# Fitting a nanobody to a bacterial HPr protein

A phenylalanine stands out on a helix of this target, a bacterial phosphocarrier protein of the HPr family. Around it lie leucines and isoleucines, with lysines and histidines nearby. Our binder is a 126-residue nanobody.

Target sequence: MVRFEFLIKDPAGLLPEAAGKLVKEAIHCTSKVRIRKGEKSGDAKLIFHVLSLSAKAGDTLELLVEGEKEQEEAARLKEFAEANM

Starting nanobody: EVQLVESGGGLVQPGGSLRLSCAASGRTSSTVAMAWFRQAPGQEREFVAGIIEAVNFILYADSVRGRFTNSRDNSKNTLYLQMNSLRAEDTAVYYCAAGVRVSGINLMDKSSYDYWGQGTLVTVSS

This is the structural model for those sequences.
Amino acid sequence: MVRFEFLIKDPAGLLPEAAGKLVKEAIHCTSKVRIRKGEKSGDAKLIFHVLSLSAKAGDTLELLVEGEKEQEEAARLKEFAEANM
Amino acid sequence: EVQLVESGGGLVQPGGSLRLSCAASGRTSSTVAMAWFRQAPGQEREFVAGIIEAVNFILYADSVRGRFTNSRDNSKNTLYLQMNSLRAEDTAVYYCAAGVRVSGINLMDKSSYDYWGQGTLVTVSS
């Protein structure tokens, strides 16, 4: 299992468009991908789970990646999240 | 209950185009997601394209990305699949599917869909 955090930098927070991009990256992973904000968590491959976190600018989210390719997929997700969130 | 009726299939040459329609009726306001799947002989149904209109989330299978366009006309409760640059491997029965469950919906997963149409055959051949 690989875990990493990223900051929501977008002043508008995690709107449907940004959430959709993250979900599309997660869907292409063979690993299980979970996303957390504090005590709230969900499956990062499910758009409504990600939207239900109600993440805002300044919030820190955690991704948890578990699978055969977890190392490379977590690295890809981290780079994507830091560049686009 | 939601009823789905596909139309627009047929025979087309490689490189050609077809537009599939999926007319929805019944309790259509309860639909959360709609998608196209396809099934070639001897194969399982595979995801082609899907949409969650309420959040403008559209997903395509890698094999059709850039060639197929999924769209919905809510005034007619109709889902369209515009298929361009068709190839022989696109030959299949195309099924429309609708899901009404918000929790756990995954557009690519056929188990997310509660209602299915009868299918329309698309044949891509010289």

Every structure and outcome here is a computed prediction, untested by experiment. Numbering runs sequentially along each chain, without an antibody scheme.

That phenylalanine is target F48, and the nanobody initially surrounds it with V32 (CDR1), I52 (CDR2), V102 and I105 (CDR3). Binder F57 lies against target G20, V23, K24 and I47, while the backbone of binder I58 hydrogen-bonds to K24. Each candidate makes replacements in the parent, the best design so far, and is compared with it.

## V102->R

What does arginine do in place of this CDR3 valine?

Result: The candidate ranks better and becomes the parent. Like the valine, R102 rests against target F48, and binder N106 gains contact with target I27. Arginine's long stem and flat, charged tip can both suit an aromatic ring, which may explain the gain.

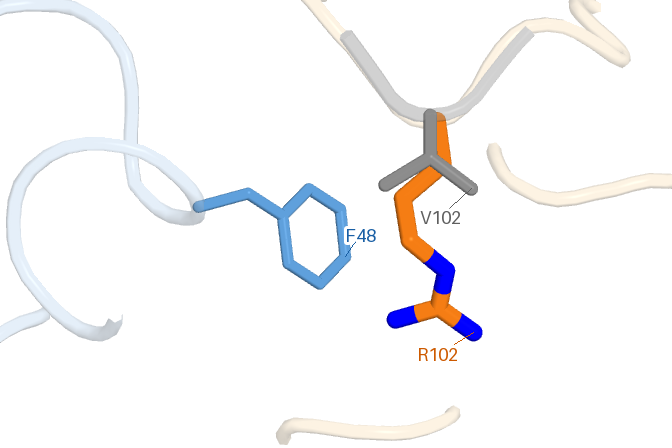
V102->R beside target F48, with the old side chain gray, the new one orange and target residues blue. Only one of the repeated predictions is pictured each time, with dashes for its possible hydrogen bonds; the text follows the consensus of the predictions, so the two can differ.

## I52->F, V55->A and G104->D

How do two CDR2 replacements combine with an aspartate in CDR3?

Result: Predicted affinity falls sharply, and no reliable binding mode emerges. In the parent, I52 touches target F48, V55 meets P16 and L51, and G104 grazes L46 and H49. Crowding at 52 or lost packing at 55 could be responsible, but the effects cannot be separated.

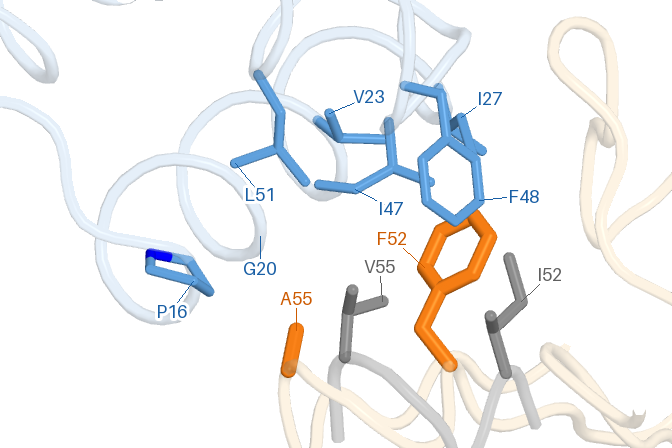
I52->F and V55->A with target P16, G20, V23, I27, I47, F48 and L51.

## M108->R

What happens when a CDR3 methionine becomes arginine?

Result: This candidate is far inferior by the score. M108 lies against target I27, whereas the variant cannot be placed with confidence. Added positive charge may be unwelcome near the target's lysines in this parent.

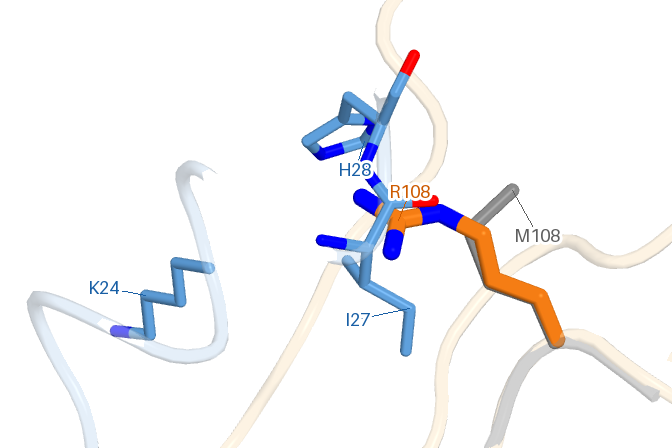
M108->R laid onto the earlier design's pose, near target K24, I27 and H28.

## R102->F, S103->Y and M108->H

How does CDR3 fare with three new rings?

Result: It ranks far worse. The parent has R102 on target F48, S103 brushing H49 and M108 on I27, but the variant's position is uncertain. The rings may be hard to accommodate together, and none can be blamed individually.

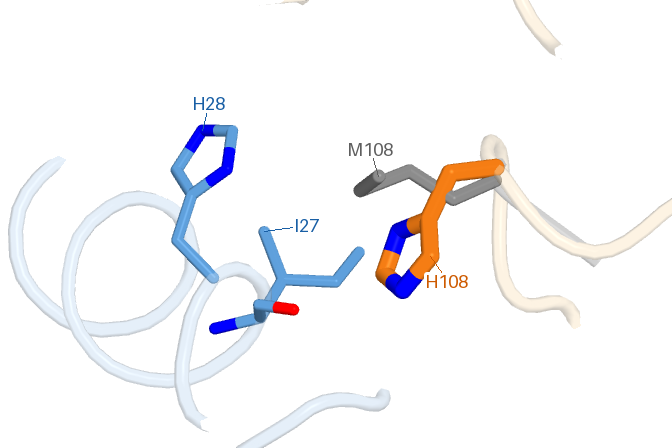
M108->H laid onto the earlier design's pose, near target I27 and H28.

## V32->P

What does proline do in CDR1?

Result: The replacement is predicted to weaken binding. V32 helps enclose target F48, and with proline there is no dependable pose. Proline is also nonpolar, but it restricts the backbone and removes an amide hydrogen, possibly disturbing the loop.

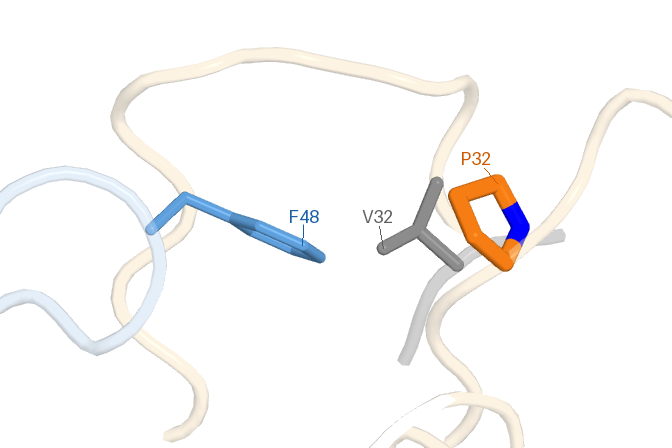
V32->P beside target F48.

## F57->V

How does valine compare with this CDR2 phenylalanine?

Result: Predicted affinity drops steeply, and the docking becomes uncertain. F57 covers target G20, V23, K24 and I47. Glycine leaves room on a helix surface for a large ring, and valine is probably too short to fill it.

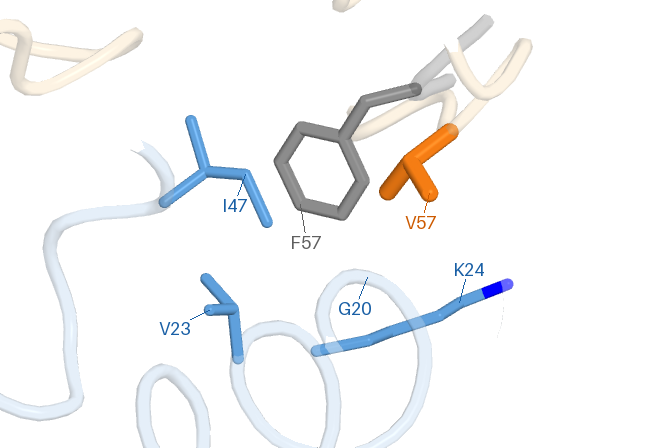
F57->V with target G20, V23, K24 and I47.

## L107->R

What follows from trading a CDR3 leucine for arginine?

Result: The candidate ranks far worse and lacks a trustworthy pose. L107 only skims target I27, so its contacts do not explain the drop. It may instead support the nanobody's own loop.

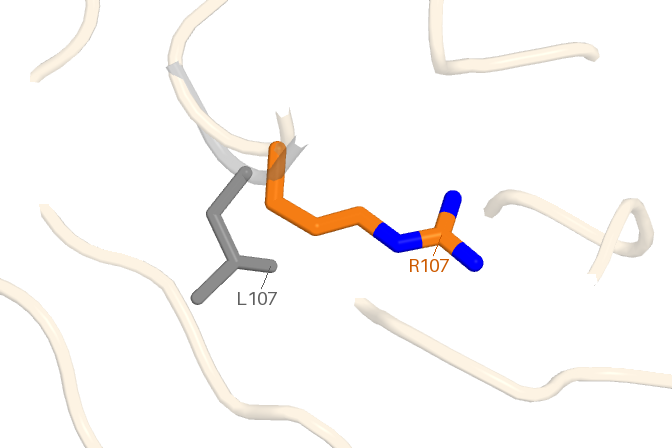
L107->R laid onto the earlier design's pose, with no target residue close enough to draw.

## F57->H, I105->M and L107->F

What about histidine in CDR2 with two nonpolar swaps in CDR3?

Result: The combination is far inferior by the score, with no settled placement. It alters F57 on the G20 patch, I105 on target F48 and L107 near I27. Histidine's smaller, more polar ring is a plausible culprit, though it is not tested alone.

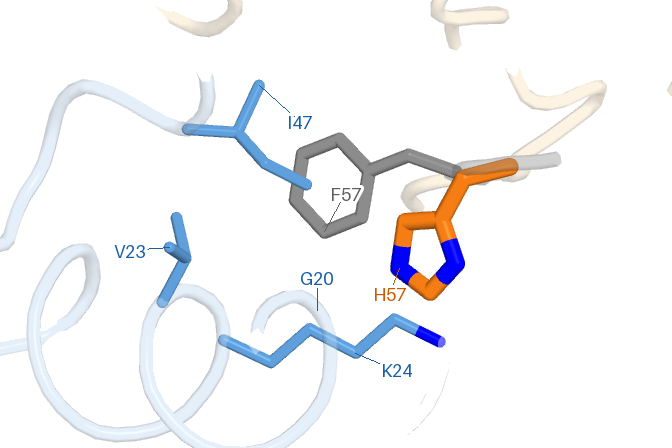
F57->H laid onto the earlier design's pose, with target G20, V23, K24 and I47.

## F57->Q

How does glutamine do at position 57?

Result: Binding is predicted to weaken greatly, and no convincing complex forms. A flexible, polar amide seems a poor substitute for a ring lying against target V23, I47 and the stem of K24.

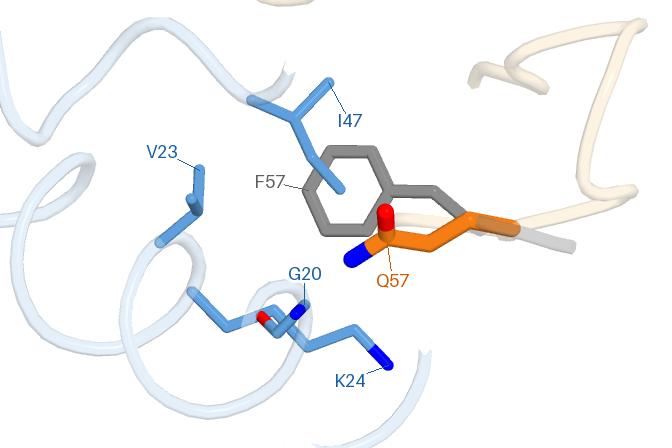
F57->Q laid onto the earlier design's pose, with target G20, V23, K24 and I47.

## V32->A, F57->V and I58->R

What do two smaller side chains and an arginine do together?

Result: The candidate ranks far worse, its pose unresolved. It trims V32 beside target F48 and puts a positive charge on the residue whose backbone bonds to K24. F57->V is very costly alone, so we learn little about the other two.

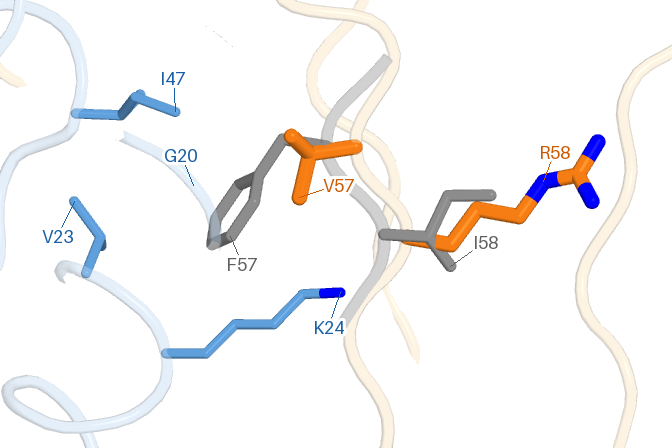
F57->V and I58->R laid onto the earlier design's pose, with target G20, V23, K24 and I47.

## I52->R

What is the effect of arginine at CDR2 position 52?

Result: Predicted affinity falls a long way. I52 sits against target F48, while the R52 variant has no reliable placement. Unlike position 102, this spot may lack room for a long, charged side chain.

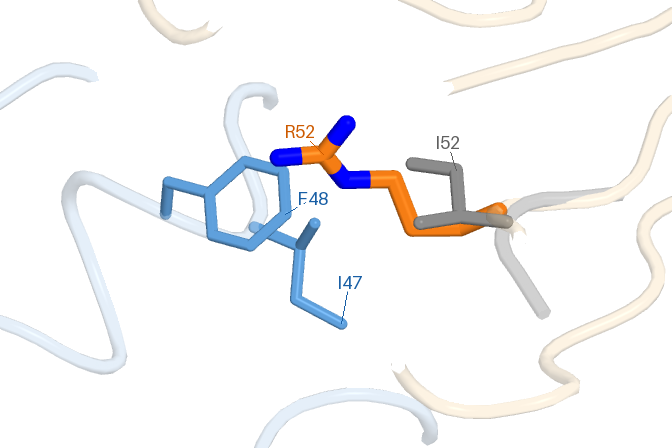
I52->R laid onto the earlier design's pose, beside target I47 and F48.

## N106->D

What changes when a CDR3 amide becomes an acid?

Result: The candidate is superior by the score and takes over as parent. Residue 106 shifts its contact from target I27 to L46. The negative charge may complement nearby target K45, although no salt bridge is evident.

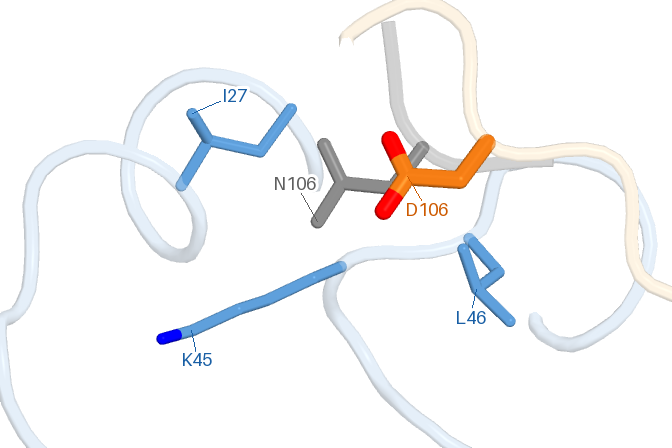
N106->D with target I27, K45 and L46.

## I52->V

What does removing one carbon at position 52 do?

Result: It ranks worse, so I52 stays. Valine still touches target F48, but presumably fills the space less completely.

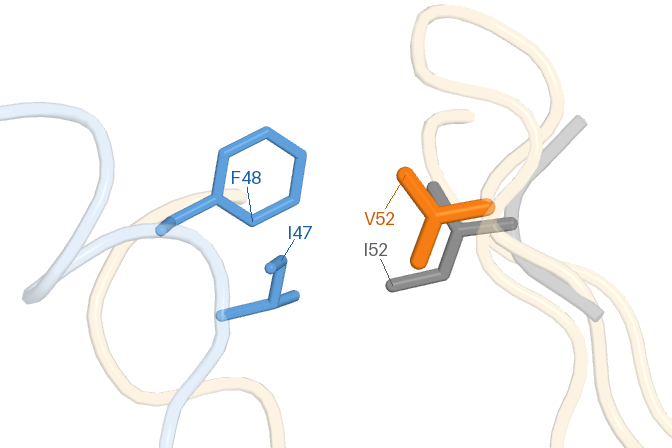
I52->V beside target I47 and F48.

## M108->R

How does this replacement fare in the current parent?

Result: It is predicted to strengthen binding and is carried forward. R108 keeps methionine's contact with target I27. This parent differs from the one used for the earlier attempt only by N106->D, so the aspartate appears to make arginine acceptable, perhaps by balancing its charge.

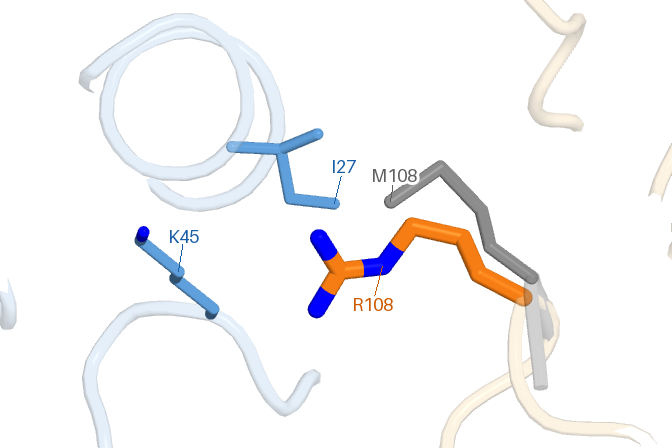
M108->R with target I27 and K45.

## V100->L, R101->S and G104->D

What do these three CDR3 replacements do together?

Result: Predicted affinity rises, and all three enter the parent. Positions 100 and 101 make no lasting target contact before or after, and D104, like the glycine, only grazes target L46 and H49. Binder V32 and R102 even lose contact with F48. The contacts do not explain the gain, though a less positive loop might help.

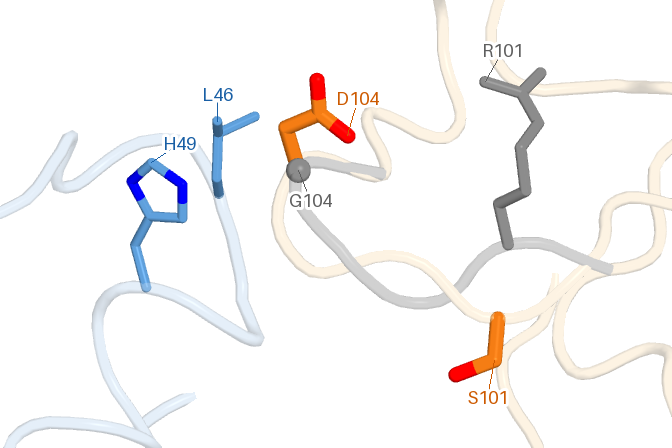
G104->D and R101->S with target L46 and H49.

## T31->I, I105->L and K110->R

How does one CDR1 replacement combine with two conservative ones in CDR3?

Result: The candidate ranks better and becomes the parent. L105 takes over isoleucine's contact with target F48, while positions 31 and 110 still have no steady target partner. Binder V32 and R102 return to F48, and V55 picks up target P16. The loops may be seating more closely, but no single replacement can be credited.

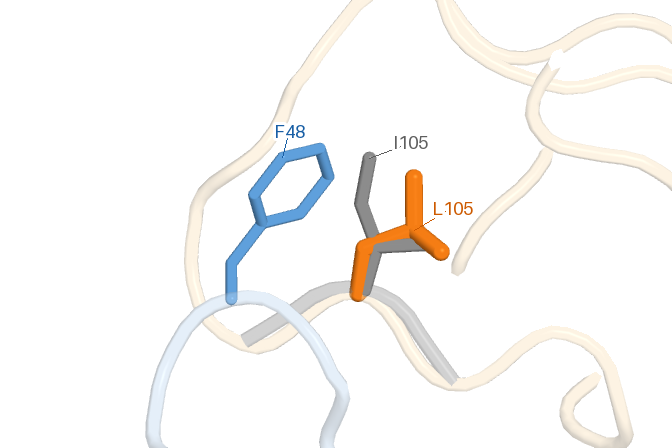
I105->L beside target F48.

## F57->Y

What does adding a hydroxyl to this ring do?

Result: The candidate is far inferior by the score, and its pose is uncertain. The patch formed by target G20, V23, K24 and I47 may offer neither space nor a hydrogen-bond partner for the hydroxyl. F57 stays.

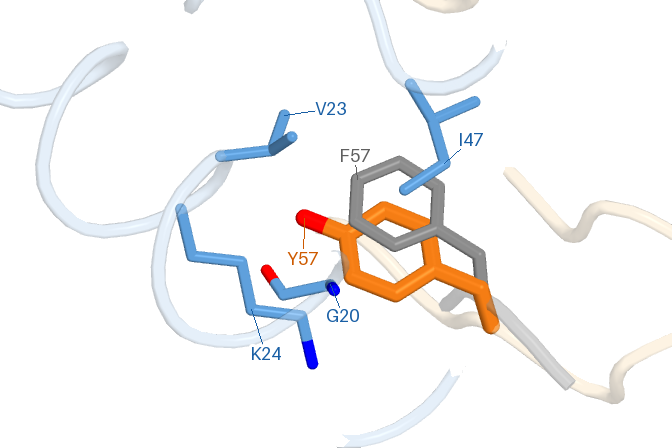
F57->Y laid onto the earlier design's pose, with target G20, V23, K24 and I47.

## What this target wants

The best design carries T31->I, V100->L, R101->S, V102->R, G104->D, I105->L, N106->D, M108->R and K110->R. It ranks far better than the start, with a confidently predicted interface.

Final nanobody: EVQLVESGGGLVQPGGSLRLSCAASGRTSSIVAMAWFRQAPGQEREFVAGIIEAVNFILYADSVRGRFTNSRDNSKNTLYLQMNSLRAEDTAVYYCAAGLSRSDLDLRDRSSYDYWGQGTLVTVSS

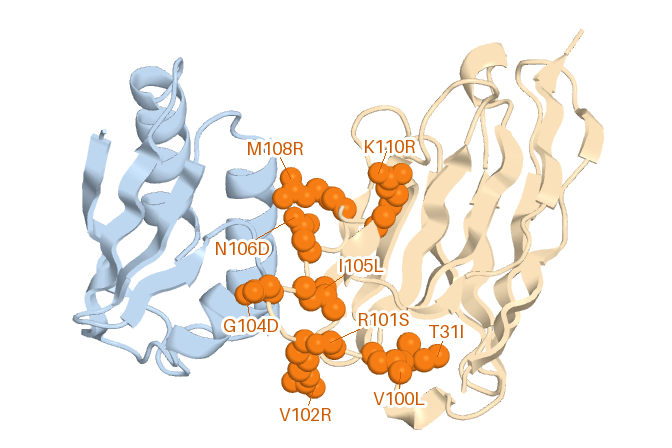
The final complex, with the target pale blue, the binder pale orange and side chains that differ from the start as orange spheres.

The predictions favor enclosing target F48 with aliphatic side chains at binder positions 32, 52 and 105, plus arginine at 102. They favor phenylalanine at 57, over target G20, V23, K24 and I47. Alongside it, V55 meets target P16 and L51, the I58 backbone bonds to K24, and L59 touches I27.

CDR3 accommodates charge in particular places. In the final model, binder D104 hydrogen-bonds to target H49, D106 rests on L46 and R108 on I27. Arginine at 108 is favored only once D106 is present, so a rejected replacement can deserve another try after its neighbors change.

The predictions argue against proline at 32, valine or arginine at 52, and arginine at 107. Above all, they favor leaving F57 alone: every candidate that changes it ranks far worse, even with tyrosine.